Side-chain swaps in a nanobody against CsgC

The site on the curli assembly protein CsgC from Aurantimonadaceae posed a mixed chemical problem. Its strands offered valine, proline, methionine and leucine for nonpolar packing, while the neighbouring loops presented acidic side chains and backbone groups, which are costly to bury without hydrogen-bond partners. All structures and outcomes here were computed, and none came from an assay.

Target sequence: MRAAGRHSALLAAGIMLVTGGASRAAEPGAIAAIVVEPTDDGVRMTGRAVALSVLSVDAKMTIERSGSGGRTSTSQGGRFTLEKGESADVATVGLSMAAGDALSVELVLSVDGRTIARSVVETAP

Starting nanobody: QVQLVESGGGLVQAGGSLRLSCAASGSISGALKIGWYRQAPGKQRELVAAILLGGIIAYADSVKGRFTLSRDNAKNTVYLQMNSLKPEDTAVYYCNVMSDGNYWGQGTQVTVSS

Here is the predicted structure of the unmutated complex.
């Protein structure tokens, strides 16, 4: 889609070298990140996937709240096809909560039903 | 439940400095957001500066370079150092901690005279 390959900051100088070739990683993976930004009276959380290889990932960000009014759970997500190195914002939620509510936000990335990355943010007492 | 007590506000001439402190009654080390908002008369409350989970600090554009947010987890205290104050910084400043709830202090007045 775009001109990839511009990331190779080949060290022009000299030949250096590097070796890592001995390690082989059959890692299909992706990185799951939850990015937190402030809002006028709370925070906005964005689930972000960064692909480490070409893949189609199912993303699900689940927000659970519990407190004196009971427990609720909602989720967002979808399927995303990503190129190596591409990132995508796969869910966004704004949060404002009453004092005393517990909050857990979990982002799960999966391929064919198998979890390949997970990230969690929980409030601490 | 967390209680927040602000201090350090007051009257200062333009160009001066103030340091606000906010002491929390409980731990702030695991919070999603810790910081300061302000509200001038007739305006909506706005973000001034916040430390977010992971240590990233966000500042409003109007205060970047002049205000510095910091915290001392051992004392459960967050600080706002305000330098080069302008009359436009006049407002009630509110400490905010979002953790197991969303807690606010009662506010401290900052008045910057021209």
């Amino acid at each position: 889609m775009r001109a990839a390959g511009r990331h190779s900051a080949l060290l022009a100088a000299g030949i250096m070298l590097v070796t890592g070739g001995a390690s082989r990683a059959a890692e299909p993976g992706a990185i799951a990140a939850i990015v937190v930004e402030p809002t006028d009276d709370g925070v906005r959380m964005t689930g972000r996937a960064v692909a480490l290889s070409v893949l189609s990932v199912d993303a699900k960000m689940t927000i659970e709240r519990s407190g004196s009014g009971g427990r609720t759970s909602t989720s967002q997500g979808g399927r995303f096809t990503l190129e190596k190195g591409e990132s995508a914002d796969v869910a966004t939620v704004g949060l404002s909560m009453a004092a005393g509510d517990a909050l857990s936000v979990e982002l799960v990335l999966s391929v064919d039903g198998r979890t390949i990355a997970r990230s969690v943010v929980e409030t601490a007492p | 439940q967390v209680q927040l007590v602000e201090s350090g506000g007051g009257l200062v001439q333009a160009g001066g400095s103030l340091r606000l402190s906010c002491a929390a009654s409980g731990s702030i080390s695991g919070a999603l957001k810790i910081g300061w908002y302000r509200q001038a008369p007739g305006k909506q409350r706005e973000l001034v500066a916040a430390i977010l989970l992971g240590g990233i600090i966000a500042y409003a554009d109007s205060v970047k370079g002049r205000f510095t947010l910091s915290r001392d987890n051992a004392k459960n205290t967050v600080y706002l150092q305000m330098n080069s104050l302008k009359p436009e910084d006049t407002a009630v400043y509110y400490c905010n901690v979002m953790s197991d709830g969303n807690y606010w202090g009662q506010g401290t007045q900052v008045t910057v005279s021209s």

Residues are numbered sequentially along each chain, without an antibody scheme. Every swap was in the binder, and each variant was compared with the parent sequence, meaning the best design up to that point.

Variant 1. With S99R in CDR3, the parent sequence was predicted to be about matched as a binder. Ser99 had only grazed target Met97 and Thr123. Arginine also reached target Ala124 and Pro125, but just as lightly, so its length and charge apparently found no useful partner. The swap was not kept.

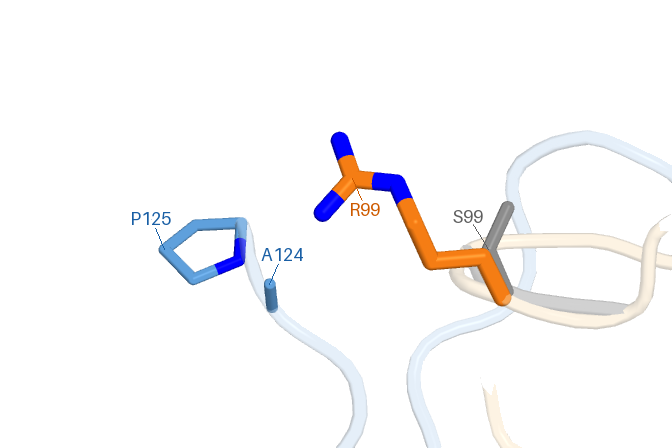
S99R near target Ala124 and Pro125, with the old side chain gray, the new one orange and target residues blue. Here and below, any dashes link polar atoms that lie close in one sampled model; the description keeps to bonds found in a majority of the models.

Variant 2. Carrying K33S in CDR1 and D100S in CDR3, the nanobody was expected to bind far more weakly than the parent sequence. Lys33 had lain against target Pro38, Gly42 and Val43 and hydrogen-bonded to the Gly42 backbone. Asp100 had made backbone-to-backbone bonds with target Gly100 and Asp101. The variant could not be placed reliably. Serine's short reach at 33 was a plausible cause, though neither swap was tested alone.

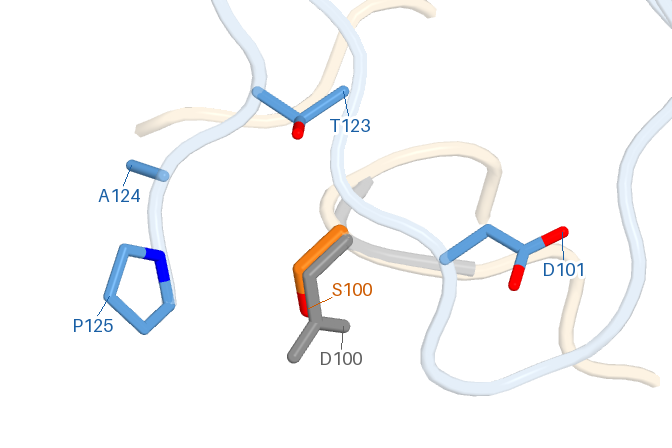
D100S near target Asp101, Thr123, Ala124 and Pro125, overlaid on the parent pose.

Variant 3. D100P and N102Y came together in CDR3, and predicted affinity fell far below that of the parent sequence. Asn102 had hydrogen-bonded to the backbone of target Asp41, a geometry that bulky tyrosine is unlikely to reproduce. Proline lacks an amide hydrogen and might have disrupted the backbone pairing of binder residue 100. With no dependable pose, both explanations remained inferences.

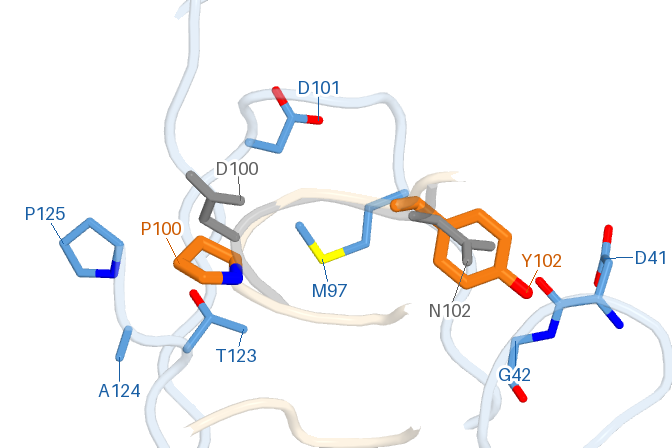
D100P and N102Y on the parent pose, with target residues including Asp41, Gly42 and Asp101.

Variant 4. With L52M in CDR2 and D100N in CDR3, the parent sequence was outperformed in predicted binding. Met52 kept leucine's contacts with target Val36 and Pro38 and added Glu37. Asn100 retained the backbone bond to target Gly100 but lost the one to Asp101. Methionine's reach may have helped, as may removing a negative charge beside an acidic loop. The effects were not separated, and both swaps went forward.

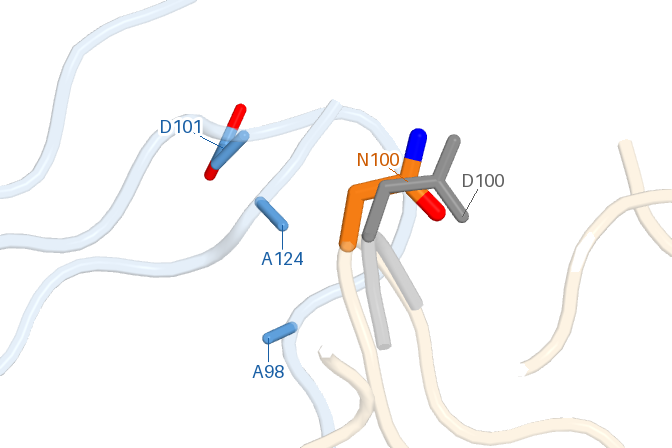
D100N near target Ala98, Asp101 and Ala124, with the old binder overlaid on the new pose.

Variant 5. Carrying L32V in CDR1, the nanobody was modelled as a stronger binder than the parent sequence. Leu32 had rested on target Met45, whereas the shorter valine met Val43 in a shifted pose. Binder Met52, Leu53 and Ile56 gained packing against target Val43, Met45 and Val36, respectively. Binder Lys33 lost target Pro38, and Met98 lost target Val43. The smaller side chain seemed to let CDR2 settle onto the nonpolar strands, and it was kept.

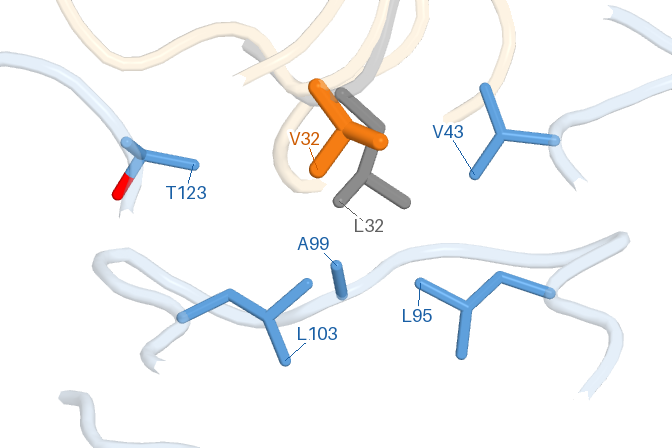
L32V among target Val43, Leu95, Ala99, Leu103 and Thr123, shown in the new pose.

Variant 6. L53F, A58P and Y59F were combined in CDR2, and computed affinity dropped sharply. Leu53 had fitted against target Met45, Val121, Glu122 and Thr123, and Ala58 against target Pro38, while Tyr59 only brushed target Ala12 and Ala13. No trustworthy complex emerged. A ring at 53 could have crowded the strands, or proline could have distorted the binder's backbone, but the cause was unresolved.

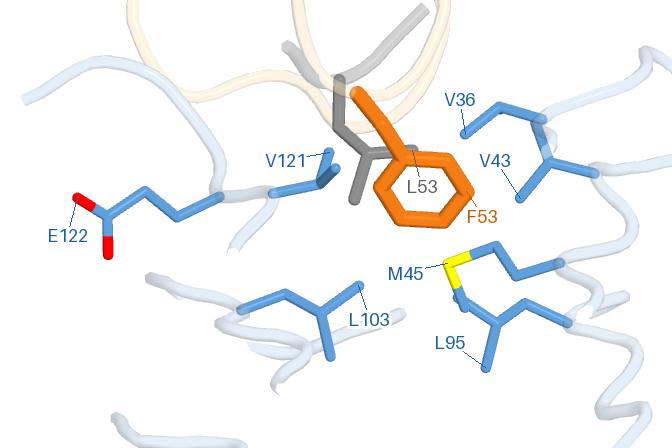
L53F on the parent pose, with target residues including Val43, Met45, Val121 and Glu122.

Variant 7. With G30T in CDR1 and I56V and Y59V in CDR2, the parent sequence remained much the better predicted binder. Thr30 skimmed target Thr123 and Ala124 as glycine had. Val56 held target Val36 but lost isoleucine's contact with Leu17, and Val59 gave up tyrosine's faint contacts. Reduced nonpolar packing may have contributed, although these small changes did not fully explain so large a loss.

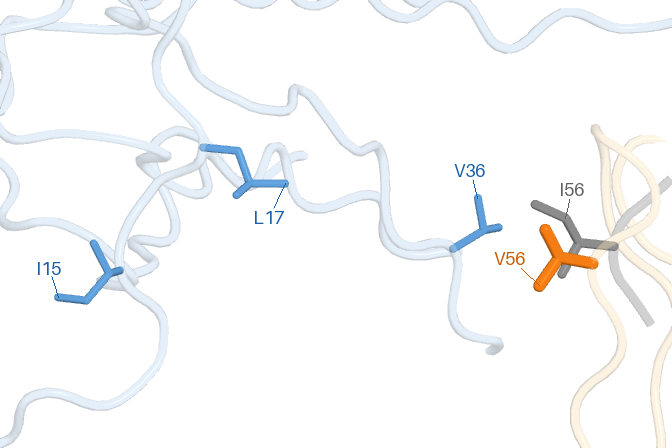
I56V beside target Ile15, Leu17 and Val36.

Variant 8. Carrying I56F alone, the nanobody was predicted to be a far weaker binder than the parent sequence. Ile56 had packed against target Leu17 and Val36, but phenylalanine found no lasting contact and the pose moved. Binder Met52 and Leu53 lost target Val43 and Met45, and Ser99 lost its backbone bond to target Ala99. New CDR3 contacts with target Val43, Ala99 and Asp101 did not compensate. The ring probably could not fit where isoleucine had.

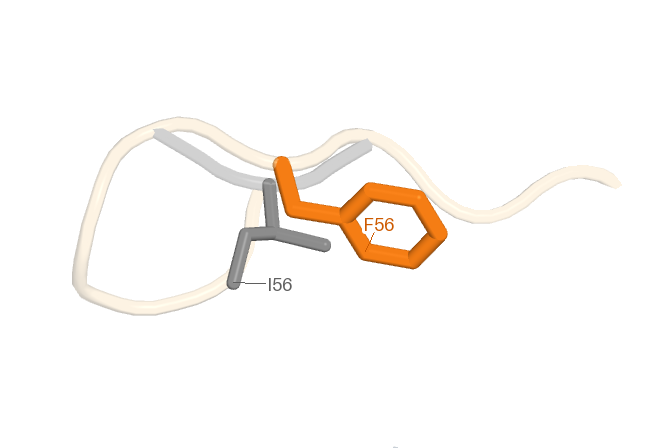
I56F in the new pose, with no target residue close enough to be drawn.

Variant 9. S29T, I56S and G101L altered all three CDRs, and modelled affinity was greatly lowered. Ser29 had hydrogen-bonded to the backbone of target Pro125, and Gly101 had lightly touched target Ala98. The new pose was too uncertain to read. Small, polar serine would be a poor substitute for Ile56 against target Leu17 and Val36, though the added bulk at either other position could also have mattered.

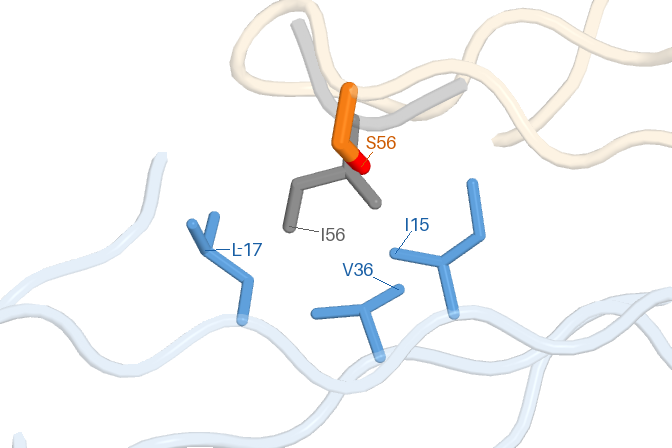
I56S near target Ile15, Leu17 and Val36, overlaid on the parent pose.

Variant 10. With I56L and A58S in CDR2, the parent sequence stayed far ahead in predicted binding. Leucine kept the nonpolar character facing target Leu17 and Val36 but moved the branch point, and serine added a hydroxyl where Ala58 had met target Pro38. No reliable pose showed which mattered. A need for isoleucine's particular shape would fit all four replacements at 56, although only phenylalanine was tested alone.

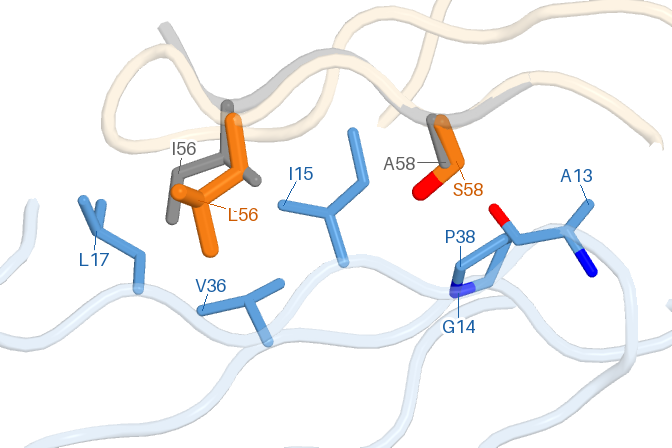
A58S and I56L on the parent pose, with target residues including Leu17, Val36 and Pro38.

Variant 11. Carrying A31V, M52L and Y103T, one in each CDR, the nanobody was expected to bind more strongly than the parent sequence. Residue 31 still only grazed target Thr123, and residue 103 had no steady contact before or after. The restored Leu52 kept target Val36, Glu37 and Pro38 but lost Val43. Elsewhere, binder Ser29 and Gly30 gained hydrogen bonds to target Asp101 and Met98 regained target Val43, while Leu53 and Ile56 lost target Met45 and Val36. The benefit therefore looked indirect and could not be assigned to one swap. All three went forward.

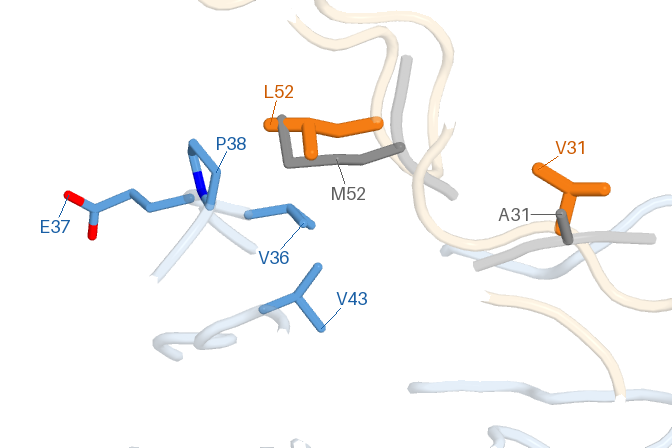
M52L and A31V, shown with target Val36, Glu37, Pro38 and Val43.

Variant 12. M98N, N100Q and G101M were combined in CDR3, and predicted affinity fell steeply. Met98 had spanned target Gly42, Val43, Leu95 and Ser96, whereas binder Asn100 and Gly101 made only glancing contacts. Replacing that long nonpolar chain with a short amide seemed the likeliest cause, but the swaps were not isolated and the complex was poorly defined.

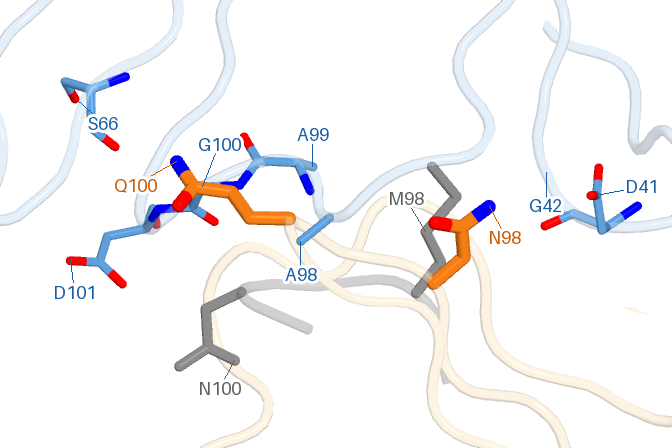
M98N and N100Q on the parent pose, with target residues including Gly42, Ala98, Gly100 and Asp101.

Variant 13. With S29D in CDR1 and A58L in CDR2, the parent sequence was by far the better binder in the calculation. Ser29 had hydrogen-bonded to target Asp101, which would be expected to repel another carboxylate. Leucine might also have overfilled the space between binder residue 58 and target Pro38. The variant gave no credible pose in which to check either idea.

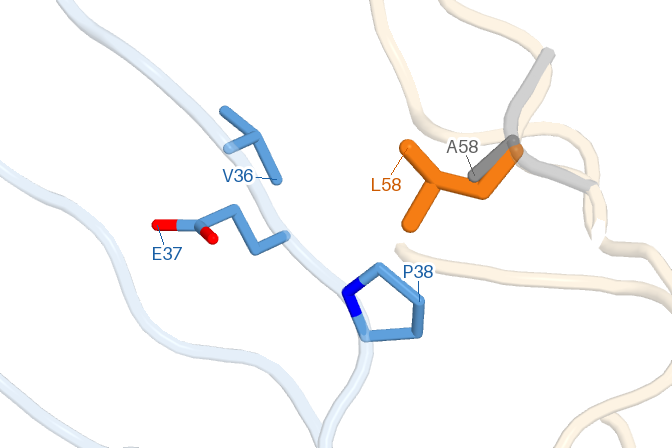
A58L beside target Val36, Glu37 and Pro38, overlaid on the parent pose.

Variant 14. Carrying K33L in CDR1 and S99T in CDR3, the nanobody was predicted to bind much more weakly than the parent sequence. Leucine could supply nonpolar contact, but it had no amine for the backbone of target Gly42, a lack shared with the serine tried earlier. Threonine's branching might also have disturbed the backbone bond from Ser99 to target Ala99. Placement was uncertain, so both possibilities stayed open.

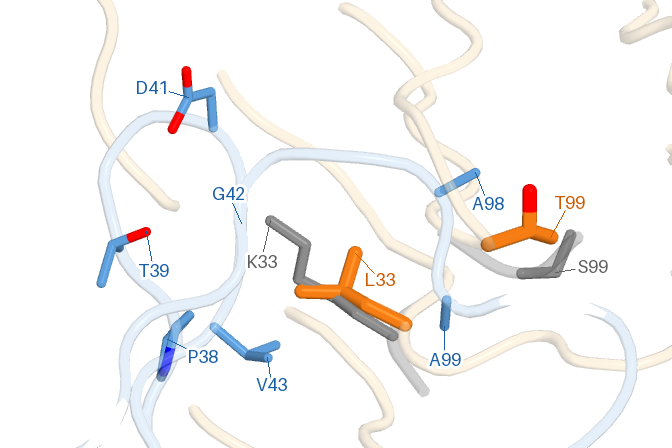
K33L and S99T on the parent pose, with target residues including Gly42, Val43, Ala98 and Ala99.

Variant 15. S99D was made alone, and computed affinity was lowered severely relative to the parent sequence. Ser99 had paired with target Ala99 through its backbone, which aspartate could in principle also do, yet no convincing pose resulted. A negative charge near the loop bearing target Asp101 may have been the obstacle. That would fit the tolerance of arginine here, although arginine was tested in an earlier parent.

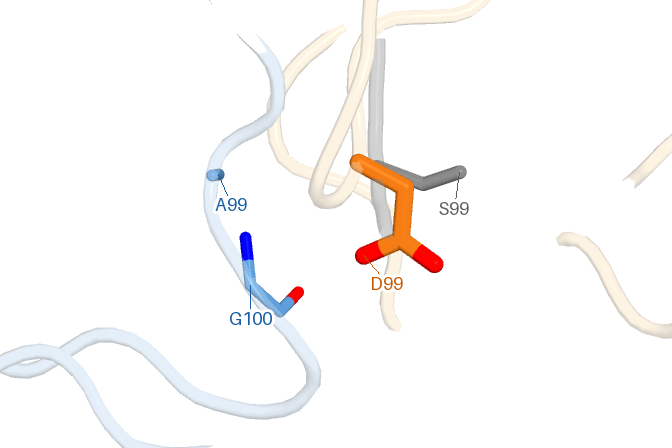
S99D near target Ala99 and Gly100, overlaid on the parent pose.

Variant 16. With S29A in CDR1, the parent sequence remained the far stronger predicted binder. Ser29 had both touched and hydrogen-bonded to target Asp101, and the alanine variant had no well-defined placement. Since only a hydroxyl was removed, the result suggested that this hydrogen bond helped hold the interface together.

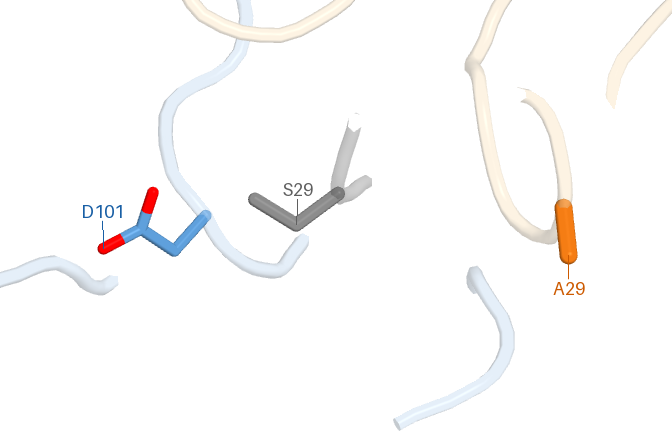
S29A beside target Asp101, overlaid on the parent pose.

The best design was variant 11, which differed from the start by A31V, L32V, D100N and Y103T. Its predicted binding was far better than the starting nanobody's, and its interface was modelled with moderate confidence.

Final nanobody: QVQLVESGGGLVQAGGSLRLSCAASGSISGVVKIGWYRQAPGKQRELVAAILLGGIIAYADSVKGRFTLSRDNAKNTVYLQMNSLKPEDTAVYYCNVMSNGNTWGQGTQVTVSS

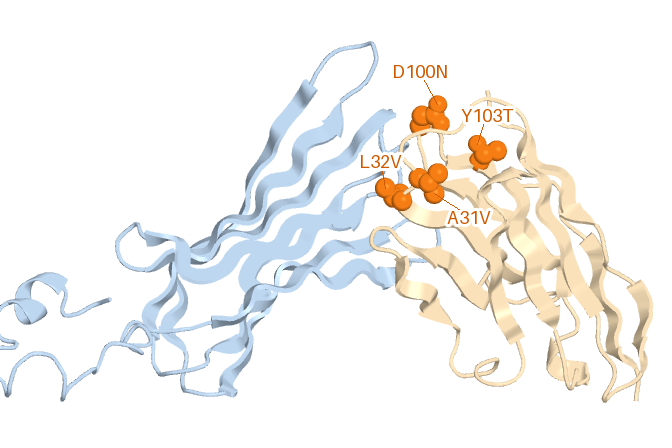
The final complex, with the target pale blue, the binder pale orange and side chains that differ from the start as orange spheres.

Overall, the predictions favored aliphatic side chains of closely matched size over the target's strands. Binder Leu47, Leu52 and small Ala58 met target Pro38, Leu53 covered target Val121 to Thr123, and Met98 reached target Val43 and Leu95. Valine was preferred to leucine at binder position 32, ending against target Ala99. Isoleucine was best left at 56, although it made no firm contact in the final model.

Along the target's loops, the predictions favored hydrogen-bond partners. Binder Ser29 and Gly30 engaged target Asp101, while Lys33, Tyr37, Ser99 and Asn102 bonded to the target backbone at Gly42, Thr39, Ala99 and Asp41, respectively. Framework Trp104 also rested against target Asp41. Single swaps argued against removing the hydroxyl at 29, placing phenylalanine at 56 or adding an acid at 99. Combined swaps gave less certain warnings against replacing Lys33 or Met98, enlarging Ala58 or putting proline at 58 or 100.